Nanobody substitutions against a PadR domain protein

The target was the transcription regulator PadR N-terminal domain-containing protein from an Acidobacteriota bacterium.

Target sequence: MCKIERVPAPHRIPTLPPKEALILDLLVREPALYGLQLVAASKGRLKRGTVYVTLGRMEEKGYISSRLEDAPPEAGGLPRRIYEPTAFGRRVLDAWTHVARRLSPEFAR

Starting nanobody, numbered sequentially rather than by an antibody scheme: QLQLVESGGGLVQAGGSMRLSCAASRNTDFFAVGWHRQAPGKQRELVAKILLSQIDYADSVKGRFTISRDNTKNTVYLQMNSLKVEDTAVYYCAALDIGPLRTMWGQGTQVTVSS

A model of the two together, with the target as the first chain:
């Protein structure tokens, strides 16, 4: 049985808070990072104690996805959650970066 | 209100070093931060920026200048080494806040490099 369910149309542009934008930017440049690698790559802009809350929110928004993967042998091989940007997440980052560059050309390349 | 305050400028001999600081008046997570400069008779130009995770420099300063930030102090730095007379300018801190999506500027600090 095929059901057609009314879904409210989205009324707003996807939000991209600065820390979520940073995480997407890091993952677009180097996919498949785990949370502590993101903290290290952020050079102090992401905190170990809160990064996973942000990552969870981003997964709920569909900006990133994750999978469980064994760490490299030199790290003991323990399972770690690896994050990657989704196609939607890449598009959200591109859109907001484009808007920012157009509205603030002093930071354009 | 949010303010950006530059410090660290002054007079320095060619070949010397200087570090500029830009302190934000409150904790905020800027989308972009950077340094611009305006030499006498010239247009303001980008010197260095941090946009999300990416750091970029003007060609004229690559290898001599380093931008960094200390998020615990809400401060952005510009380390300037191997200074040249051509680096003489007023240096401005700039930040792009995600909310208003417009650039906020500091008042500028003079850097003078003498031969």
């Amino acid at each position: 049985m095929c059901k057609i369910e009314r879904v409210p149309a989205p009324h707003r542009i996807p939000t991209l808070p600065p820390k979520e934008a940073l995480i997407l930017d890091l993952l677009v440049r180097e996919p498949a990072l785990y949370g502590l690698q993101l903290v290290a790559a952020s050079k102090g802009r992401l905190k170990r104690g809160t990064v996973y809350v942000t990552l969870g929110r981003m997964e709920e928004k569909g900006y990133i996805s994750s999978r469980l993967e064994d760490a490299p042998p030199e790290a003991g091989g323990l399972p770690r959650r690896i994050y990657e940007p989704t196609a939607f997440g890449r598009r959200v980052l591109d859109a907001w970066t484009h808007v920012a560059r157009r509205l603030s050309p002093e930071f354009a390349r | 209100q949010l303010q950006l305050v530059e410090s660290g400028g002054g007079l320095v001999q060619a070949g010397g070093s200087m570090r500029l600081s830009c302190a934000a008046s409150r904790n905020t997570d800027f989308f972009a931060v950077g340094w611009h400069r305006q030499a006498p008779g010239k247009q303001r130009e980008l010197v260095a920026k941090i946009l999300l995770s990416q750091i970029d420099y003007a060609d004229s300063v690559k290898g001599r200048f380093t931008i960094s930030r200390d998020n615990t102090k809400n401060t952005v730095y510009l380390q300037m080494n191997s200074l040249k007379v051509e680096d003489t300018a007023v240096y401005y801190c700039a930040a792009l806040d995600i909310g208003p999506l417009r650039t906020m500027w500091g008042q500028g600090t003079q850097v003078t490099v003498s031969s």

All structures and binding outcomes here were predicted, not measured.

The first mutant was I98P/G99Q, in CDR3. I98 had rested against target P18, while G99 had no lasting contact. It scored above the starting design and became the parent. P98 kept the P18 contact and Q99 found no steady partner. Binder F31 traded target A100 for P18, binder N71 reached target K43 and G44, and binder Q54 lost its hydrogen bond to target R29. Adding proline and removing glycine may have stiffened the loop, though neither substitution was tested alone.

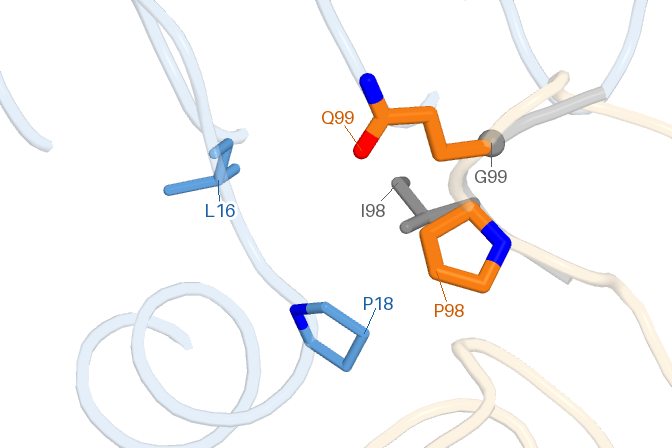
I98P/G99Q near target L16 and P18, with old side chains gray, new ones orange and target residues blue. Dashes in these pictures mark polar contacts in a single prediction; the text counts only contacts that most of the models share.

G34V replaced a CDR1 glycine that only grazed target F107. The substitution was predicted to be very harmful and was dropped. The binder could not be placed reliably, so there were no contacts to interpret. Possibly the site had no room for a side chain.

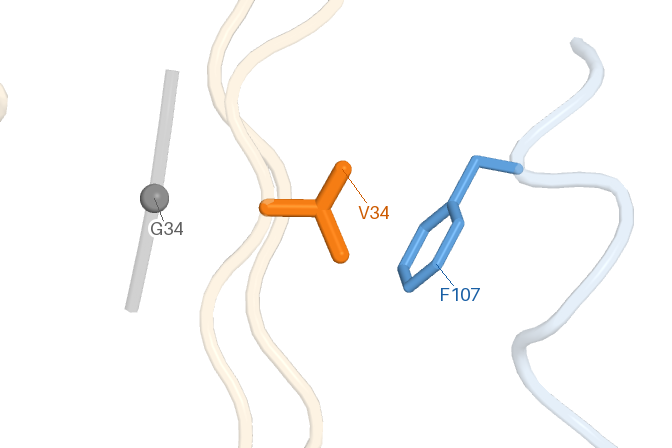
G34V beside target F107.

A32Y enlarged a CDR1 alanine that sat against target F107. This mutant scored below the parent. The pose shifted, with Y32 lying on target S104 and P105, and binder H36 and K49 lost their hydrogen bonds to the backbone of target E106 and F107. The ring was probably too large for the space beside F107.

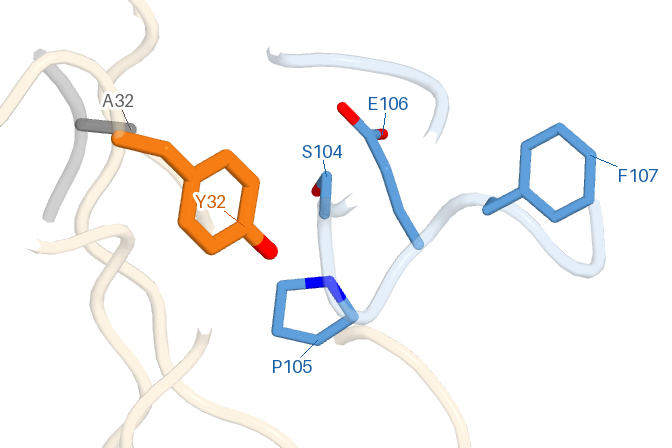
A32Y with target S104, P105, E106 and F107.

F31N/T103V changed CDR1 and CDR3 together. F31 had covered target P18 and A21, while T103 had hydrogen-bonded to target S104 and E106 and touched F107. The pair scored far below the parent. In a different pose, N31 bonded to the backbone of target L16 and met W96, and V103 lay against target L103, E106 and F107. Losing either the aromatic ring or the threonine hydroxyl could have unsettled the original arrangement.

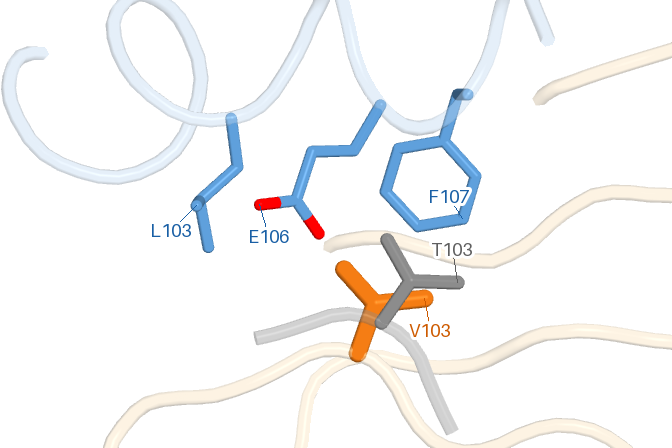
T103V near target L103, E106 and F107, with the old binder overlaid on the new pose.

In L51I/L101F, the CDR2 leucine had brushed target D25 and the CDR3 leucine had contacted target A100. The combination was predicted to be harmful. I51 reached target F107, and F101 spread over W96, V99, A100 and L103 of a target helix. However, binder F31 left target P18 and binder N71 no longer rested on target G44. The added hydrophobic contact may have come at the expense of fit elsewhere.

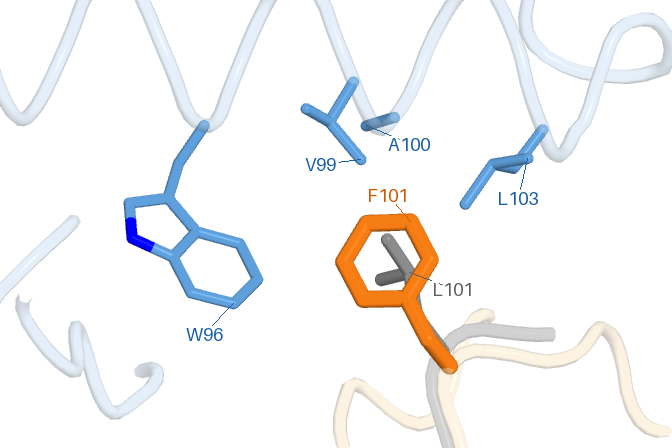
L101F with target W96, V99, A100 and L103.

D29K reversed the charge of a CDR1 residue that lay against target P18 and K19 and formed a salt bridge with the latter. It scored far below the parent. K29 retained only P18, and binder H36 lost its packing against target E106. New hydrogen bonds elsewhere did not compensate. The likely cause was that attraction to target K19 had become repulsion.

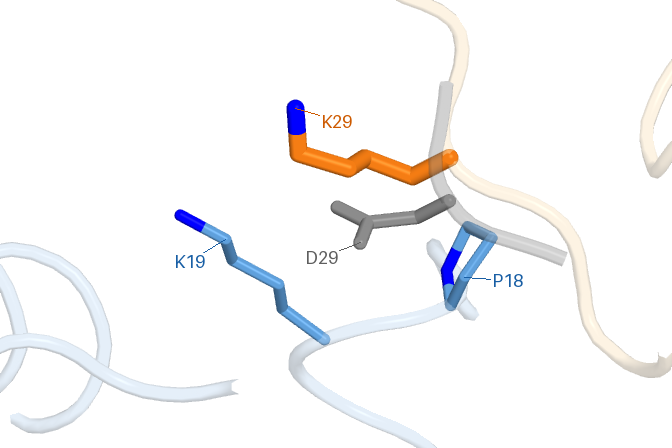
D29K beside target P18 and K19.

A95F/T103W put aromatic rings into CDR3, where A95 had skimmed target F107 and T103 had bonded to target S104 and E106. The mutant scored below the parent. F95 had no stable partner, and W103 lay on target L103 and S104 without the threonine's hydrogen bonds. Binder A32 left target F107, and binder H36 and K49 lost their bonds to the target backbone. The extra bulk seemed to displace the target's C-terminal loop.

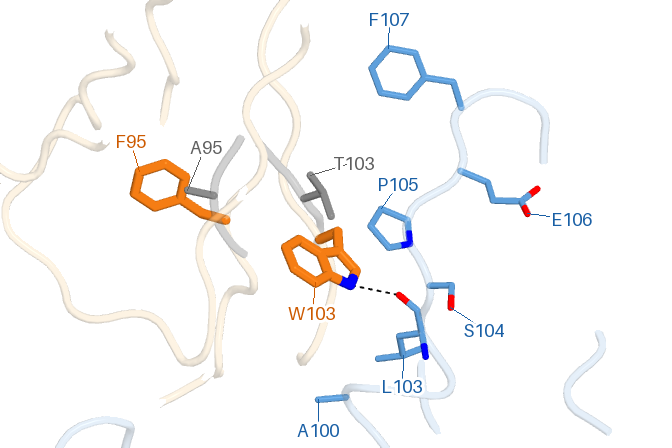
A95F/T103W with target A100 and L103 through F107.

L51Y/L52V altered neighbours in CDR2. L51 had only light contact with target D25, whereas L52 fitted against target A21 and D25 and bonded through its backbone to target R45. Together they were predicted to be very harmful. Y51 met target T97, and V52 kept the leucine's contacts and added target L22. Binder S53, however, lost its backbone bond to target D25 and its contact with L26, which suggested that CDR2 sat less well on that helix.

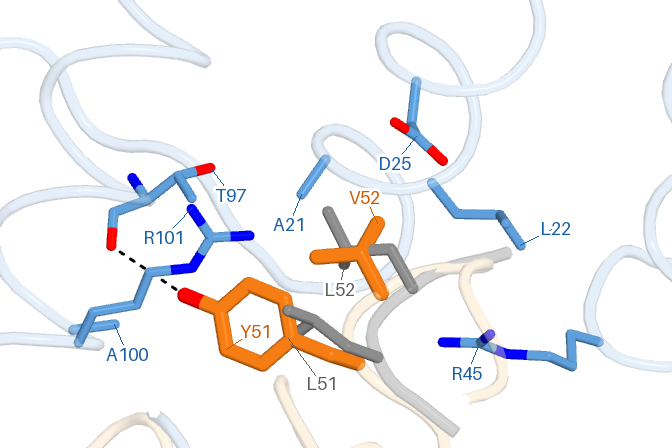
L51Y/L52V among target A21, L22, D25, R45 and T97.

L52R replaced the same leucine, which lay on target A21 and D25. The result scored far below the parent, and no dependable binding arrangement emerged. A long, positive side chain probably suited neither the close fit at the helix nor the nearby target R45.

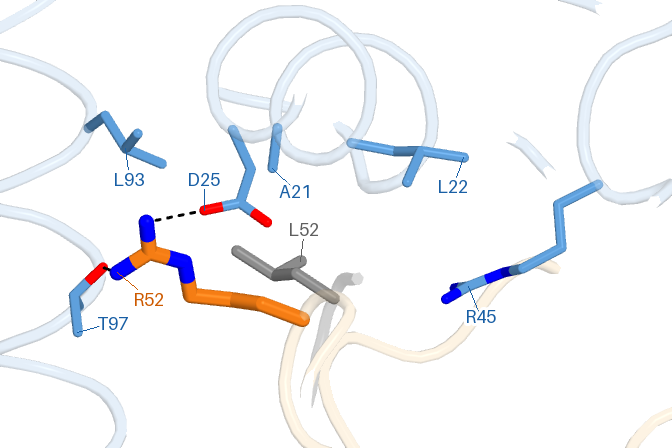
L52R with target A21, L22, D25, R45, L93 and T97.

V33F changed a CDR1 valine at the fringe of target F107. It was predicted to be strongly harmful. F33 still hardly reached F107. Binder D29 and F31 came off target P18 and the salt bridge to target K19 broke, while binder F30 moved onto those residues. The ring may have acted indirectly, by rearranging CDR1.

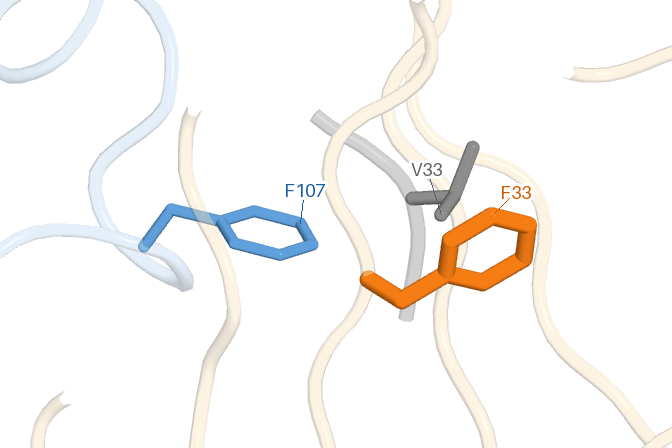
V33F beside target F107.

S53K replaced a CDR2 serine that hydrogen-bonded to target D25 through both backbone and side chain and touched target L26. This mutant scored far below the parent and could not be positioned with confidence. Although lysine can pair with aspartate, it was probably too long to reproduce the serine's close bonding.

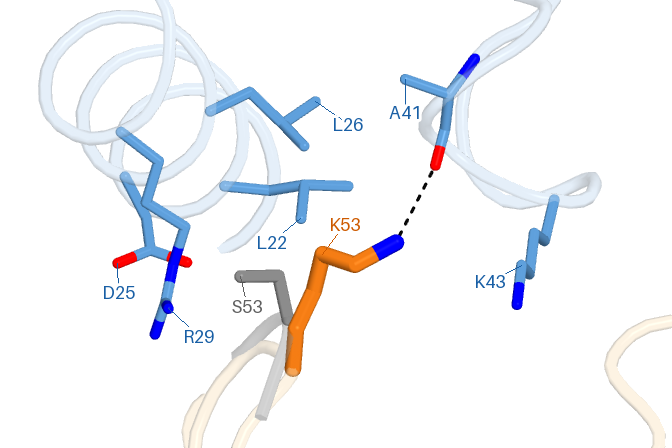
S53K with target L22, D25, L26, R29, A41 and K43.

A95T changed the CDR3 alanine that marginally contacted target F107. The substitution was predicted to be very harmful. No reliable complex was obtained, so contacts offered no explanation.

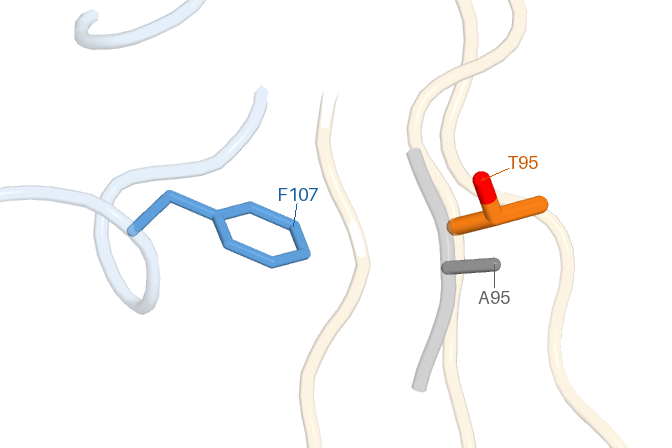
A95T beside target F107.

L51Y was made alone, at the leucine that brushed target D25. It scored above the parent and was carried forward with I98P/G99Q. Y51 lay against target T97 and hydrogen-bonded to it, and binder Q54 gained bonds to target D25 and R29. Tyrosine apparently supplied the reach and hydroxyl that leucine lacked. The comparison also pointed to L52V as the damaging part of L51Y/L52V, perhaps because valine branches so close to the backbone.

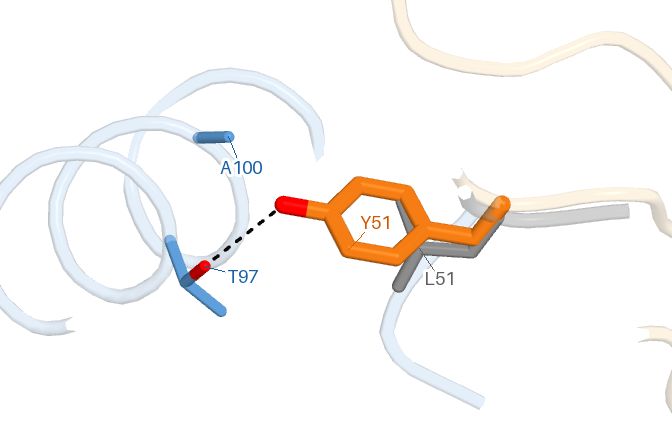
L51Y with target T97 and A100.

A32L/S53T enlarged both the alanine against target F107 and the serine at target D25 and L26. The mutant scored far below the new parent and yielded no trustworthy pose. Crowding would fit the earlier results at both positions, but the two effects could not be separated.

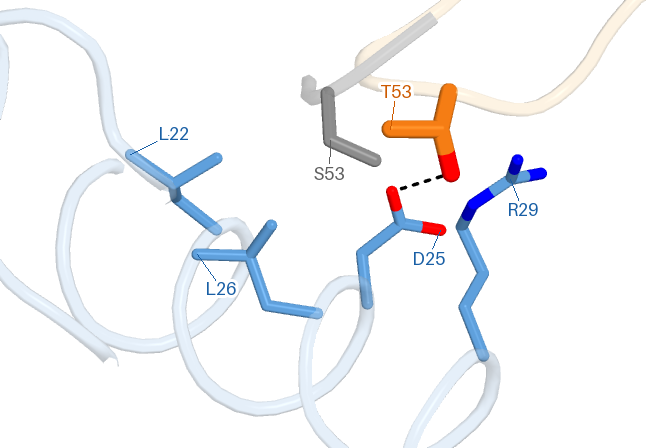
S53T with target L22, D25, L26 and R29.

A94K lengthened a CDR3 residue that contacted target F107. It was predicted to be helpful, and this mutant became the parent. K94 stayed against F107 while adding a salt bridge to target E106 and a hydrogen bond to target S104, which binder T103 released. In the binder framework, H36 switched its bond from the backbone of target E106 to the side chain, and L46 moved from target R109 to E106. Lysine likely suited the site because its hydrocarbon stem could lie on the ring while its charged tip met the glutamate.

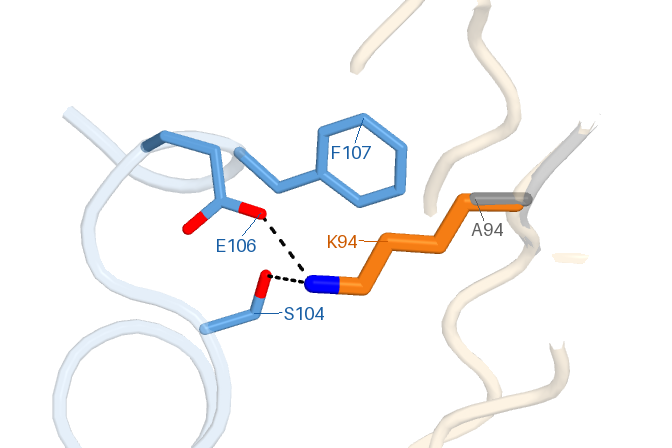
A94K near target S104, E106 and F107, with the old binder overlaid on the new pose.

D29G/I50D removed the aspartate paired with target K19 and changed a CDR2 isoleucine that just reached target R45. It scored far below the parent, with no convincing placement on the target. Loss of the salt bridge was a plausible cause, as with D29K, but a charge at position 50 might also have disturbed the binder's fold.

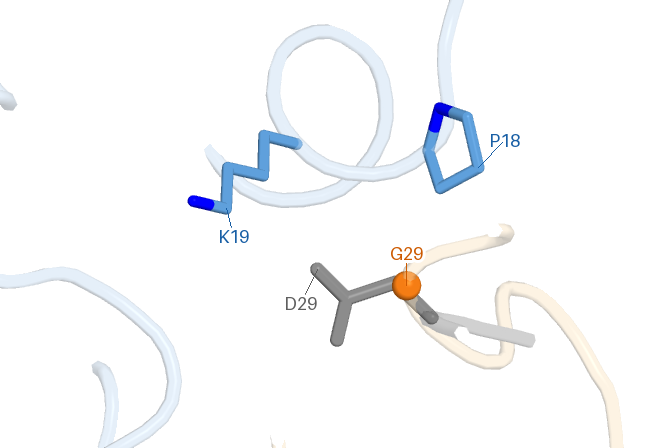
D29G beside target P18 and K19.

D56W/R102M changed a CDR2 aspartate with no persistent contact and a CDR3 arginine loosely adjoining target I4, E5 and L103. The pair was predicted to be harmful and was not kept. W56 met target R109 and M102 met target R6. Binder F31 slipped from target P18 to A100, while target E106 lost its bond to binder H36 and its contact with binder L46. Those losses may have outweighed the peripheral gains.

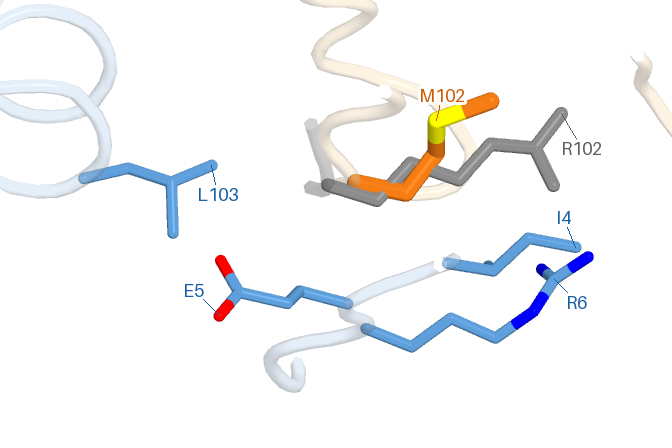
R102M with target I4, E5, R6 and L103.

The best design overall carried L51Y/A94K/I98P/G99Q. It scored far above the start, and its interface was predicted with confidence.

Final sequence: QLQLVESGGGLVQAGGSMRLSCAASRNTDFFAVGWHRQAPGKQRELVAKIYLSQIDYADSVKGRFTISRDNTKNTVYLQMNSLKVEDTAVYYCKALDPQPLRTMWGQGTQVTVSS

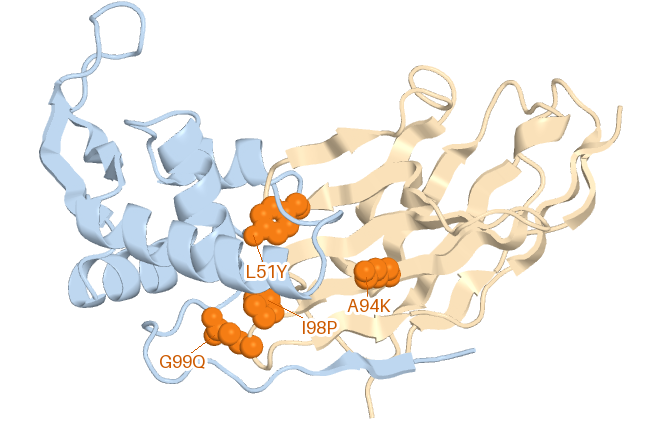
The whole final complex, with the target pale blue, the binder pale orange and side chains differing from the start as orange spheres.

At the target helix running from P18 to R29, the predictions favored an acidic binder D29 opposite target K19, an aromatic F31 over target P18 and A21, a leucine at 52, and a small S53 hydrogen-bonded to target D25. At the target helix around T97 to L103, they favored a tyrosine at binder 51 bonding to T97, with binder L96 and L101 supplying hydrophobic contact. At the target's C-terminal loop, they favored a lysine at binder 94 for target E106 and a small binder A32 beside target F107, with the hydrogen bonds from binder H36 and K49 preserved. Binder P98 and Q99 were supported only as a pair, and F31 was never changed alone.

The predictions disfavored a positive charge at binder 29, 52 or 53, valine at 52, and the larger side chains tried at 32, 33, 34 and 95. Added hydrophobic bulk did not improve predicted binding when it came with lost contacts at target P18, E106 or F107.